The binder covers a face of mycoredoxin, from a Chloroflexota bacterium, where a helix lies alongside several strands and their connecting loops. This surface mixes hydrophobic side chains and exposed backbone with a number of acidic residues. The binder is a 122-residue nanobody, and both chains are numbered sequentially, without an antibody numbering scheme. All structures and binding effects described here are computed predictions, not experimental measurements.

Target: MSNGIMMYSTTWCPDCRTAKRVFKEEQIAYTEIDIEKDESARDLVVKLNGGNQVVPTIVFPDGSMLAEPSAAVLKEKIASLR

Starting nanobody: QVQLQESGGGLVQAGGSLRLSCAASGNTAYINFMGWYRQAPGKERELVAGILNGIRLVYADSVKGRFTISRDNAKNTVYLQMNSLKPEDTAVYYCAVLKLPSGDSDEARFYWGQGTQVTVSS

This is the structural model for those sequences.
């Protein structure tokens, strides 16, 4: 159970849709926060990415992070956590 | 429902040090982020430092090398060691927790302490 996967996203973000598709295909649970609706979460994402608002930003239970991953990279990361 | 208790603020001369602590109590399950934001008068609240998933450290550029965040997982407590303090660090410092959904909540959300004043005199 991957209760600790957090995806920082926006509703208008095409790359976020790719990440959601991969999570659905891999049957992985995740929590999503819309950073347009939560200014503190937005600031966190900006700080995590060196000053840029990068979506999706995905933080995993092992503390690692992926920013705008391709589907292949994301699938590889998910496999490594299984 | 999580309660946050900050301590350690105060008045200090430039170049001095302070150590802030924040203890989380109540329902502390599924804490994704725990750390510190600050707000100076007339400015937006900004992230200072924090710990994601108890592992990944994050710092604002303005405090890197001067502030150190740490955590005691057994006590659900984070500490912010603030060294080489500058007048620009003057602000109310808020402990912040981002919880994932749990039995108490259907959505991820931030919880906040009441804030502790840090004042750095020149």
């Amino acid at each position: 159970m991957s209760n600790g996967i957090m995806m920082y996203s926006t509703t208008w973000c095409p790359d976020c849709r790719t990440a959601k598709r991969v999570f659905k295909e891999e049957q992985i649970a995740y929590t999503e926060i819309d950073i347009e609706k939560d200014e503190s979460a937005r600031d966190l994402v900006v700080k995590l990415n060196g000053g840029n608002q990068v979506v999706p930003t995905i933080v995993f239970p092992d503390g690692s992070m992926l920013a705008e991953p391709s589907a292949a990279v994301l699938k590889e990361k998910i496999a490594s956590l299984r | 429902q999580v309660q946050l208790q900050e301590s350690g603020g105060g008045l200090v001369q430039a170049g001095g040090s302070l150590r802030l602590s924040c203890a989380a109590s109540g329902n502390t399950a599924y804490i994704n982020f725990m750390g510190w934001y600050r707000q100076a008068p007339g400015k937006e609240r900004e992230l200072v430092a924090g710990i994601l998933n108890g592992i990944r450290l994050v710092y604002a550029d303005s405090v890197k090398g001067r502030f150190t965040i740490s955590r005691d997982n057994a006590k659900n407590t984070v500490y912010l060691q603030m060294n080489s303090l500058k007048p620009e660090d003057t602000a109310v410092y808020y402990c912040a927790v981002l919880k994932l959904p749990s039995g108490d909540s259907d959505e991820a959300r931030f919880y906040w302490g009441q804030g502790t004043q840090v004042t750095v005199s020149s």

At the outset, the nanobody's framework and CDR2 meet the target helix from S40 to L48, and CDR2 also reaches the target's F60 to G63. CDR1 and CDR3 lie over the target's strand residues M6, Y8 and T31. Each round mutates the incumbent, the best design so far, and is compared with it.

## Round 1: L52D/A108R

The L52D/A108R variant underperforms the starting design by a wide margin in silico. Binder L52 rested against target L48, while A108 only grazed target M6, T31 and I33. No reliable complex is predicted for the variant, so its contacts are unknown. A charge beside a leucine and a long arginine in place of a small alanine are both plausible liabilities.

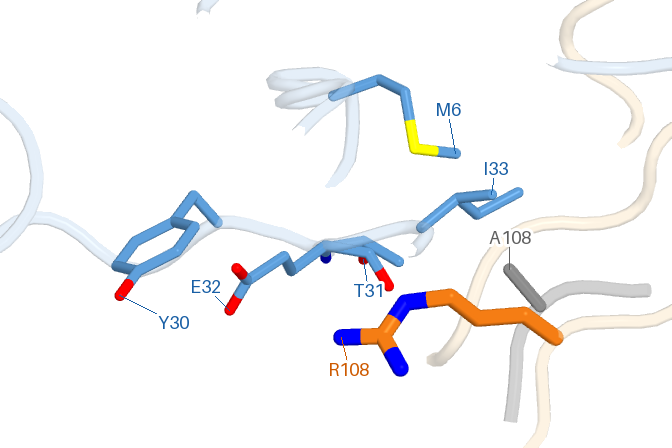
A108R is laid onto the earlier pose near target M6, T31, E32 and I33, with the old side chain gray, the new one orange and target residues blue. Only one of the repeated predictions is pictured each time, with dashes for its possible hydrogen bonds; a bond that most other predictions lack is treated as absent in the text.

## Round 2: L52M/F110R

With L52M/F110R, the design performs about as well as the incumbent in silico. The flexible methionine keeps target L48 and also reaches Y8, L44 and V59. R110 forms a salt bridge with target D38 and still touches S40, but gives up the phenylalanine's contact with A41. Binder N32 also loses its hydrogen bond to target Y8. Gains and losses may cancel, and the starting design stays.

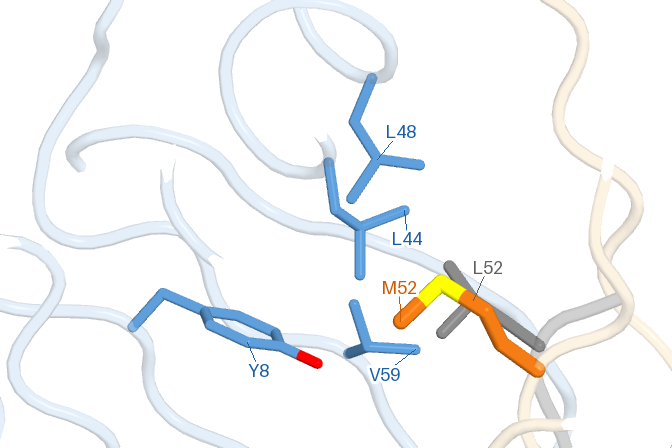
L52M is shown with target Y8, L44, L48 and V59.

## Round 3: F33Y/I55V

F33Y/I55V outperforms the incumbent by a large margin in silico, and both mutations are carried forward. Y33 sits against target L44, as the phenylalanine did, while the shorter V55 keeps target G63 and releases D62. Nearby, binder L52 gains target L44 and binder N53 gains target P61. CDR2 may be settling more closely, though these modest changes do not explain so large a gain.

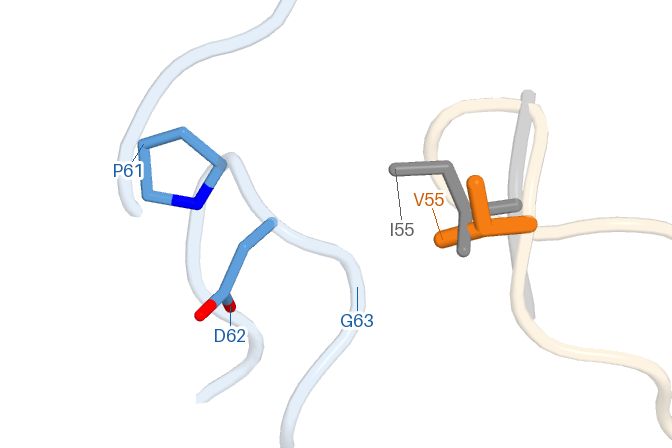
I55V is shown with target P61, D62 and G63.

## Round 4: A108E/F110Y

In silico, A108E/F110Y severely underperforms the incumbent and is discarded. Binder A108 lay just within reach of target M6, T31 and I33, and F110 covered target D38, S40 and A41. The variant cannot be placed on the target with confidence. Both substitutions at 108 have introduced a larger, charged residue, which suggests limited room there, although neither was made alone.

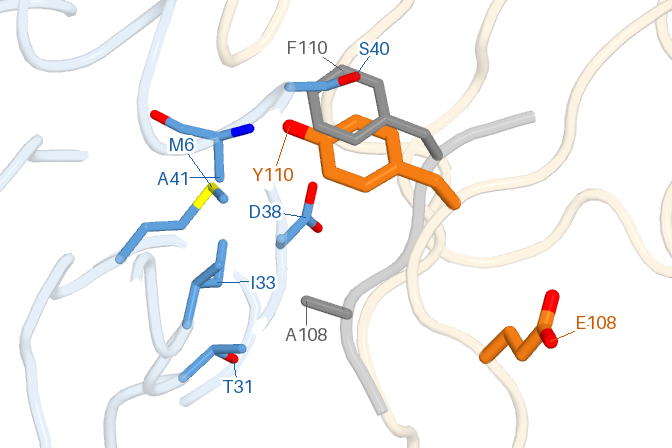
F110Y and A108E are shown with target M6, T31, I33, D38, S40 and A41.

## Round 5: N32H/S102G

The pair N32H/S102G outperforms the incumbent in silico and replaces it. Histidine preserves the asparagine's contact with target M6 and hydrogen bond to Y8, and adds a contact with V59. Its ring can offer a broader surface while remaining polar. Binder position 102 has no persistent target contact as serine or glycine, so any contribution is probably indirect, perhaps through CDR3 flexibility.

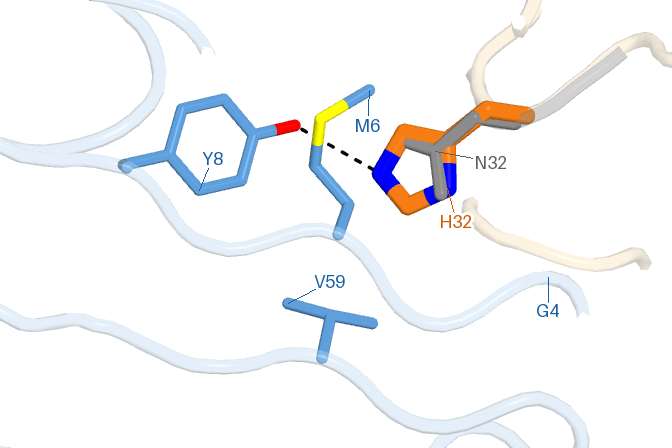
N32H is shown with target G4, M6, Y8 and V59.

## Round 6: L100N/R109Y

L100N/R109Y outperforms the incumbent in silico, and both mutations are kept. The leucine touched target G4, M6 and T31, whereas the asparagine concentrates on T31 and hydrogen-bonds to it, a natural match between amide and threonine. Neither residue at 109 holds a lasting target contact.

Binder H32 exchanges target Y8 and V59 for G4 and T31, possibly using space the leucine vacated. Binder Y30 picks up target N3, and binder L52 loses target L44.

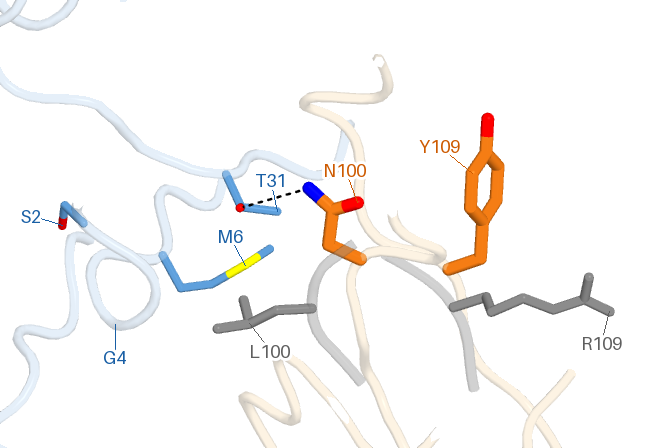
L100N and R109Y are shown with target S2, G4, M6 and T31.

## Round 7: Y33L/F110N

Introducing Y33L/F110N makes the design underperform heavily in silico, so the incumbent stands. L33 still touches target L44, and N110 hydrogen-bonds to target D38 and S40 where the ring used to lie. The nanobody moves on the target: binder E46 gains a salt bridge with target K47, but CDR1 loses target N3, G4 and T31. The new polar bonds apparently cannot make up for removing two aromatic side chains.

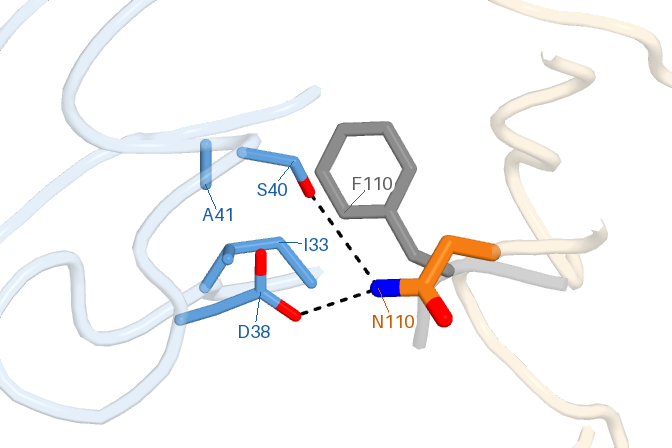
F110N is shown with target I33, D38, S40 and A41.

## Round 8: L52F/N53Y

The L52F/N53Y variant underperforms in silico and is set aside. F52 adds target L44 to the leucine's L48 and V59. Y53 lies along target V59, F60 and P61 and keeps the hydrogen bond to the G4 backbone, but loses the asparagine's bond to the F60 backbone. Binder L47 also loses its backbone hydrogen bond to target D43, while binder D61 gains a salt bridge with target K47. The added bulk may disturb a well-fitted region.

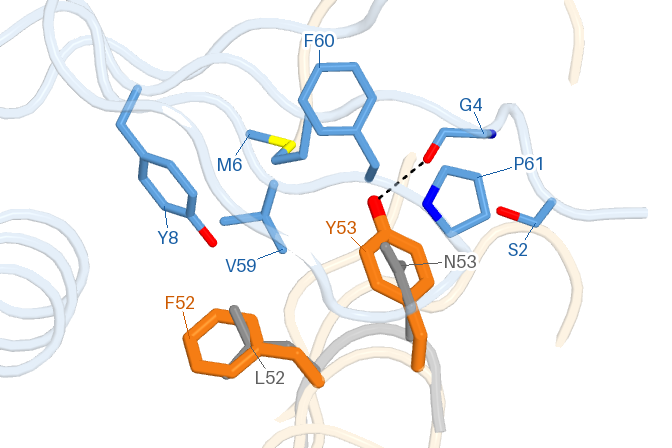
N53Y and L52F are shown with target S2, G4, M6, Y8, V59, F60 and P61.

## Round 9: L52I/L98W

L52I/L98W underperforms by a long way in silico and is rejected. In the incumbent, binder L52 meets target L48 and V59, and binder L98 meets target Y8. The variant yields no dependable binding geometry. Tryptophan may be too large beside Y8, or isoleucine's branch near the backbone may fit poorly at 52.

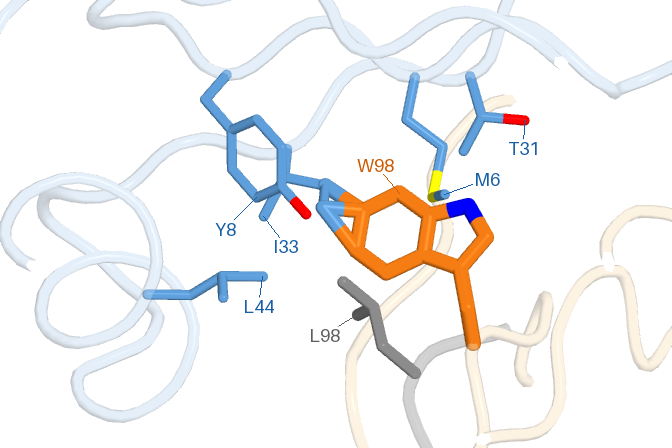
L98W is shown with target M6, Y8, T31, I33 and L44.

## Round 10: Y33F/F110Y

Y33F/F110Y, which removes one ring hydroxyl and adds another, underperforms in silico and is not retained. Both rings keep their partners, target L44 for position 33 and target D38, S40 and A41 for 110. However, binder H32 returns to target Y8 and V59, and CDR1 loses target N3, G4 and T31. The Y33 hydroxyl may help position CDR1, though it shows no hydrogen bond to the target.

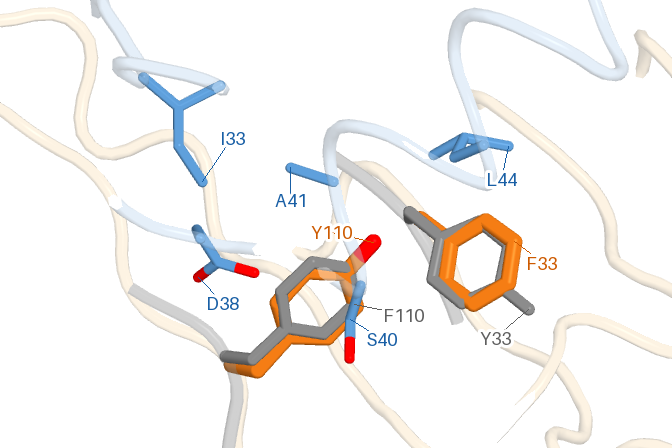
F110Y and Y33F are shown with target I33, D38, S40, A41 and L44.

## Round 11: N100L/D106T

With N100L/D106T, the design underperforms in silico, leaving the incumbent in place. The restored leucine again touches target G4, M6 and T31 but cannot replace the asparagine's hydrogen bond. T106 loses the backbone-to-backbone hydrogen bond that D106 made with target E32. Binder H32 falls back to target Y8 and V59, consistent with leucine competing for its space, although either mutation could carry the cost.

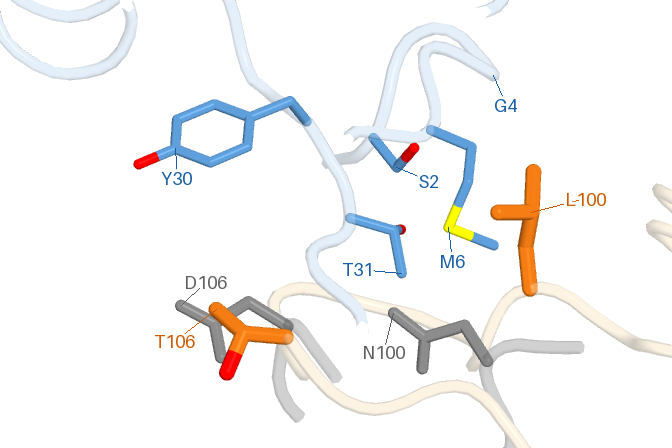
N100L and D106T are shown with target S2, G4, M6, Y30 and T31.

## Round 12: Y30K/E107N

Y30K/E107N roughly matches the incumbent in silico and does not displace it. At binder position 30, the tyrosine's contact with target N3 gives way to a backbone hydrogen bond with target S2. N107, like the glutamate, only brushes target T31 and E32. Both positions appear peripheral and tolerant of a change in charge.

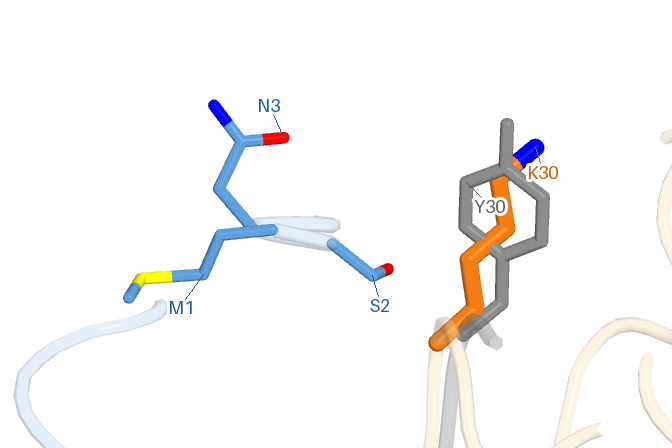
Y30K is shown with target M1, S2 and N3.

## Round 13: Y33L/L52N

The combination Y33L/L52N greatly underperforms in silico and is dropped. L33 spreads from target L44 to V45 and L48, while N52 abandons the leucine's partners, target L48 and V59, to hydrogen-bond with the G63 backbone. The nanobody settles in a different position, and binder H32 loses target G4 and T31. A polar residue seems ill suited to this hydrophobic patch, but Y33L also featured in the large loss of round 7.

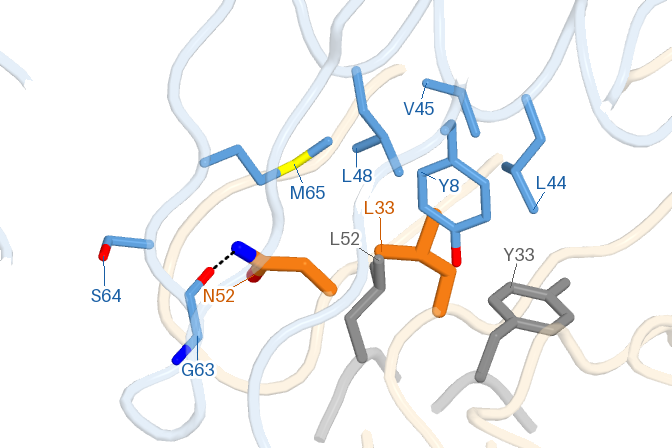
L52N and Y33L are shown with target Y8, L44, V45, L48, G63, S64 and M65.

## Round 14: E107L/F110Y

In silico, E107L/F110Y is on a par with the incumbent, which is retained. L107 makes firmer contact with target E32 than the glutamate did, and Y110 adds target I33 to D38, S40 and A41. Tyrosine can therefore be accommodated at 110. This points toward A108E and Y33F as the liabilities in rounds 4 and 10, unless L107 is masking a cost here.

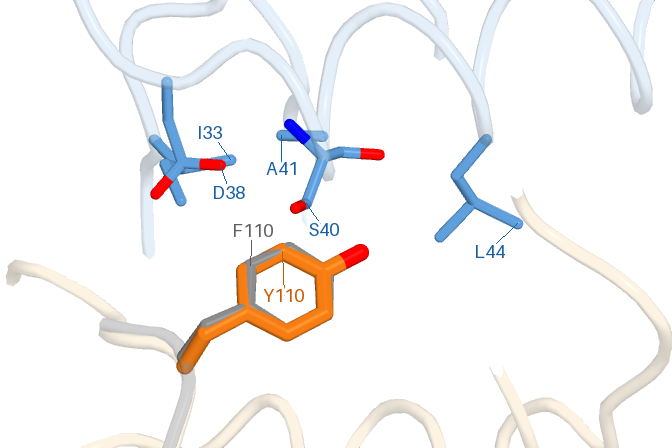
F110Y is shown with target I33, D38, S40, A41 and L44.

## Round 15: N100I/F110L

N100I/F110L underperforms drastically in silico and goes no further. Isoleucine lacks the amide with which binder N100 bonds to target T31, and leucine offers less flat surface than F110 laid across target D38, S40 and A41. Either could matter, but the predicted complex is too uncertain to show new contacts.

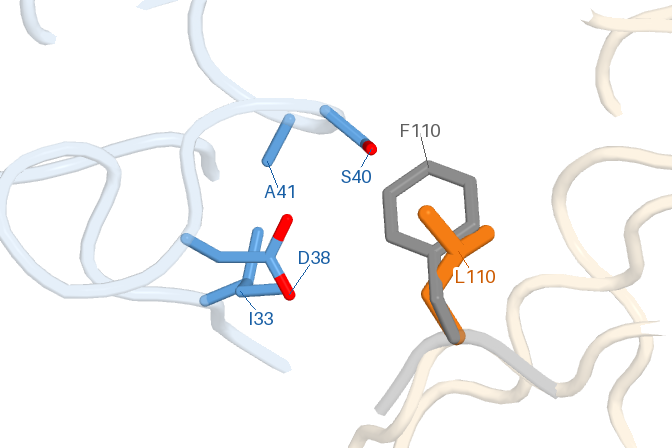
F110L is laid onto the earlier pose beside target I33, D38, S40 and A41.

## Round 16: Y33W/L52I

The Y33W/L52I variant underperforms sharply in silico and is not adopted. Binder Y33 and L52 covered target L44, L48 and V59, and no trustworthy arrangement emerges once they are replaced. Tryptophan may crowd this patch. L52I has also accompanied both this loss and that of round 9, suggesting that shape matters at 52, although each time it came with a new tryptophan.

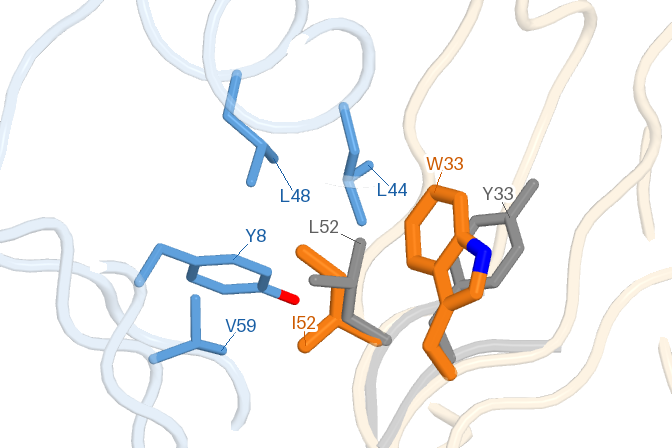
L52I and Y33W are laid onto the earlier pose beside target Y8, L44, L48 and V59.

## The resulting design

The best design overall comes from round 6 and carries N32H/F33Y/I55V/L100N/S102G/R109Y. It far outperforms the starting nanobody in silico, and its interface is predicted with confidence.

Final nanobody: QVQLQESGGGLVQAGGSLRLSCAASGNTAYIHYMGWYRQAPGKERELVAGILNGVRLVYADSVKGRFTISRDNAKNTVYLQMNSLKPEDTAVYYCAVLKNPGGDSDEAYFYWGQGTQVTVSS

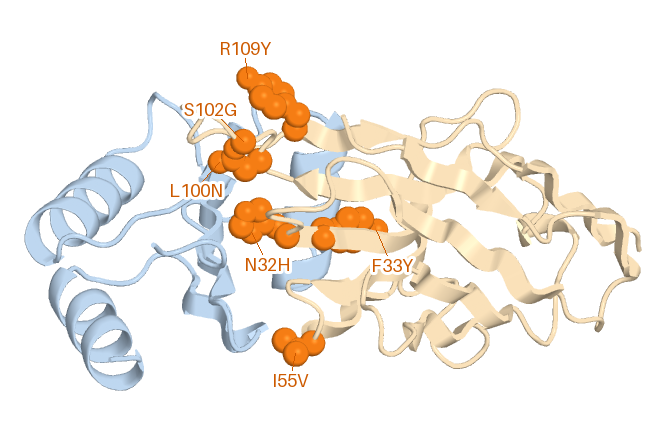
The final complex shows the target in pale blue and the binder in pale orange, with side chains that differ from the start as orange spheres.

## What this target wants from a binder

The predictions favor well-fitted hydrophobic cover for target L44, L48 and V59, supplied by binder Y33, L52 and V58, with framework Y37, L47 and W112 along the helix. Tyrosine is preferred at 33, and leucine at 52, where methionine appears tolerable. Over target D38, S40 and A41, they favor phenylalanine at binder position 110, with tyrosine or arginine as possible alternatives.

Along the strands and loops, compact polar residues are favored: binder H32 against target G4, M6 and T31, N100 bonded to target T31, and N53 bonded to the target backbone at G4 and F60. Binder L98 covers target Y8, while D106 and the small A108 pair their backbones with target E32. Binder positions 30 and 107 seem more permissive.

The predictions disfavor variants with a large charged residue at 108, tryptophan at 33 or 98, leucine at 33, asparagine or leucine at 110, or a polar residue or isoleucine at 52. Because every mutation came with a partner, these preferences remain inferences. Extra contacts alone do not bring better predicted binding, and the more promising changes preserve the hydrophobic fit and the backbone hydrogen bonds around it.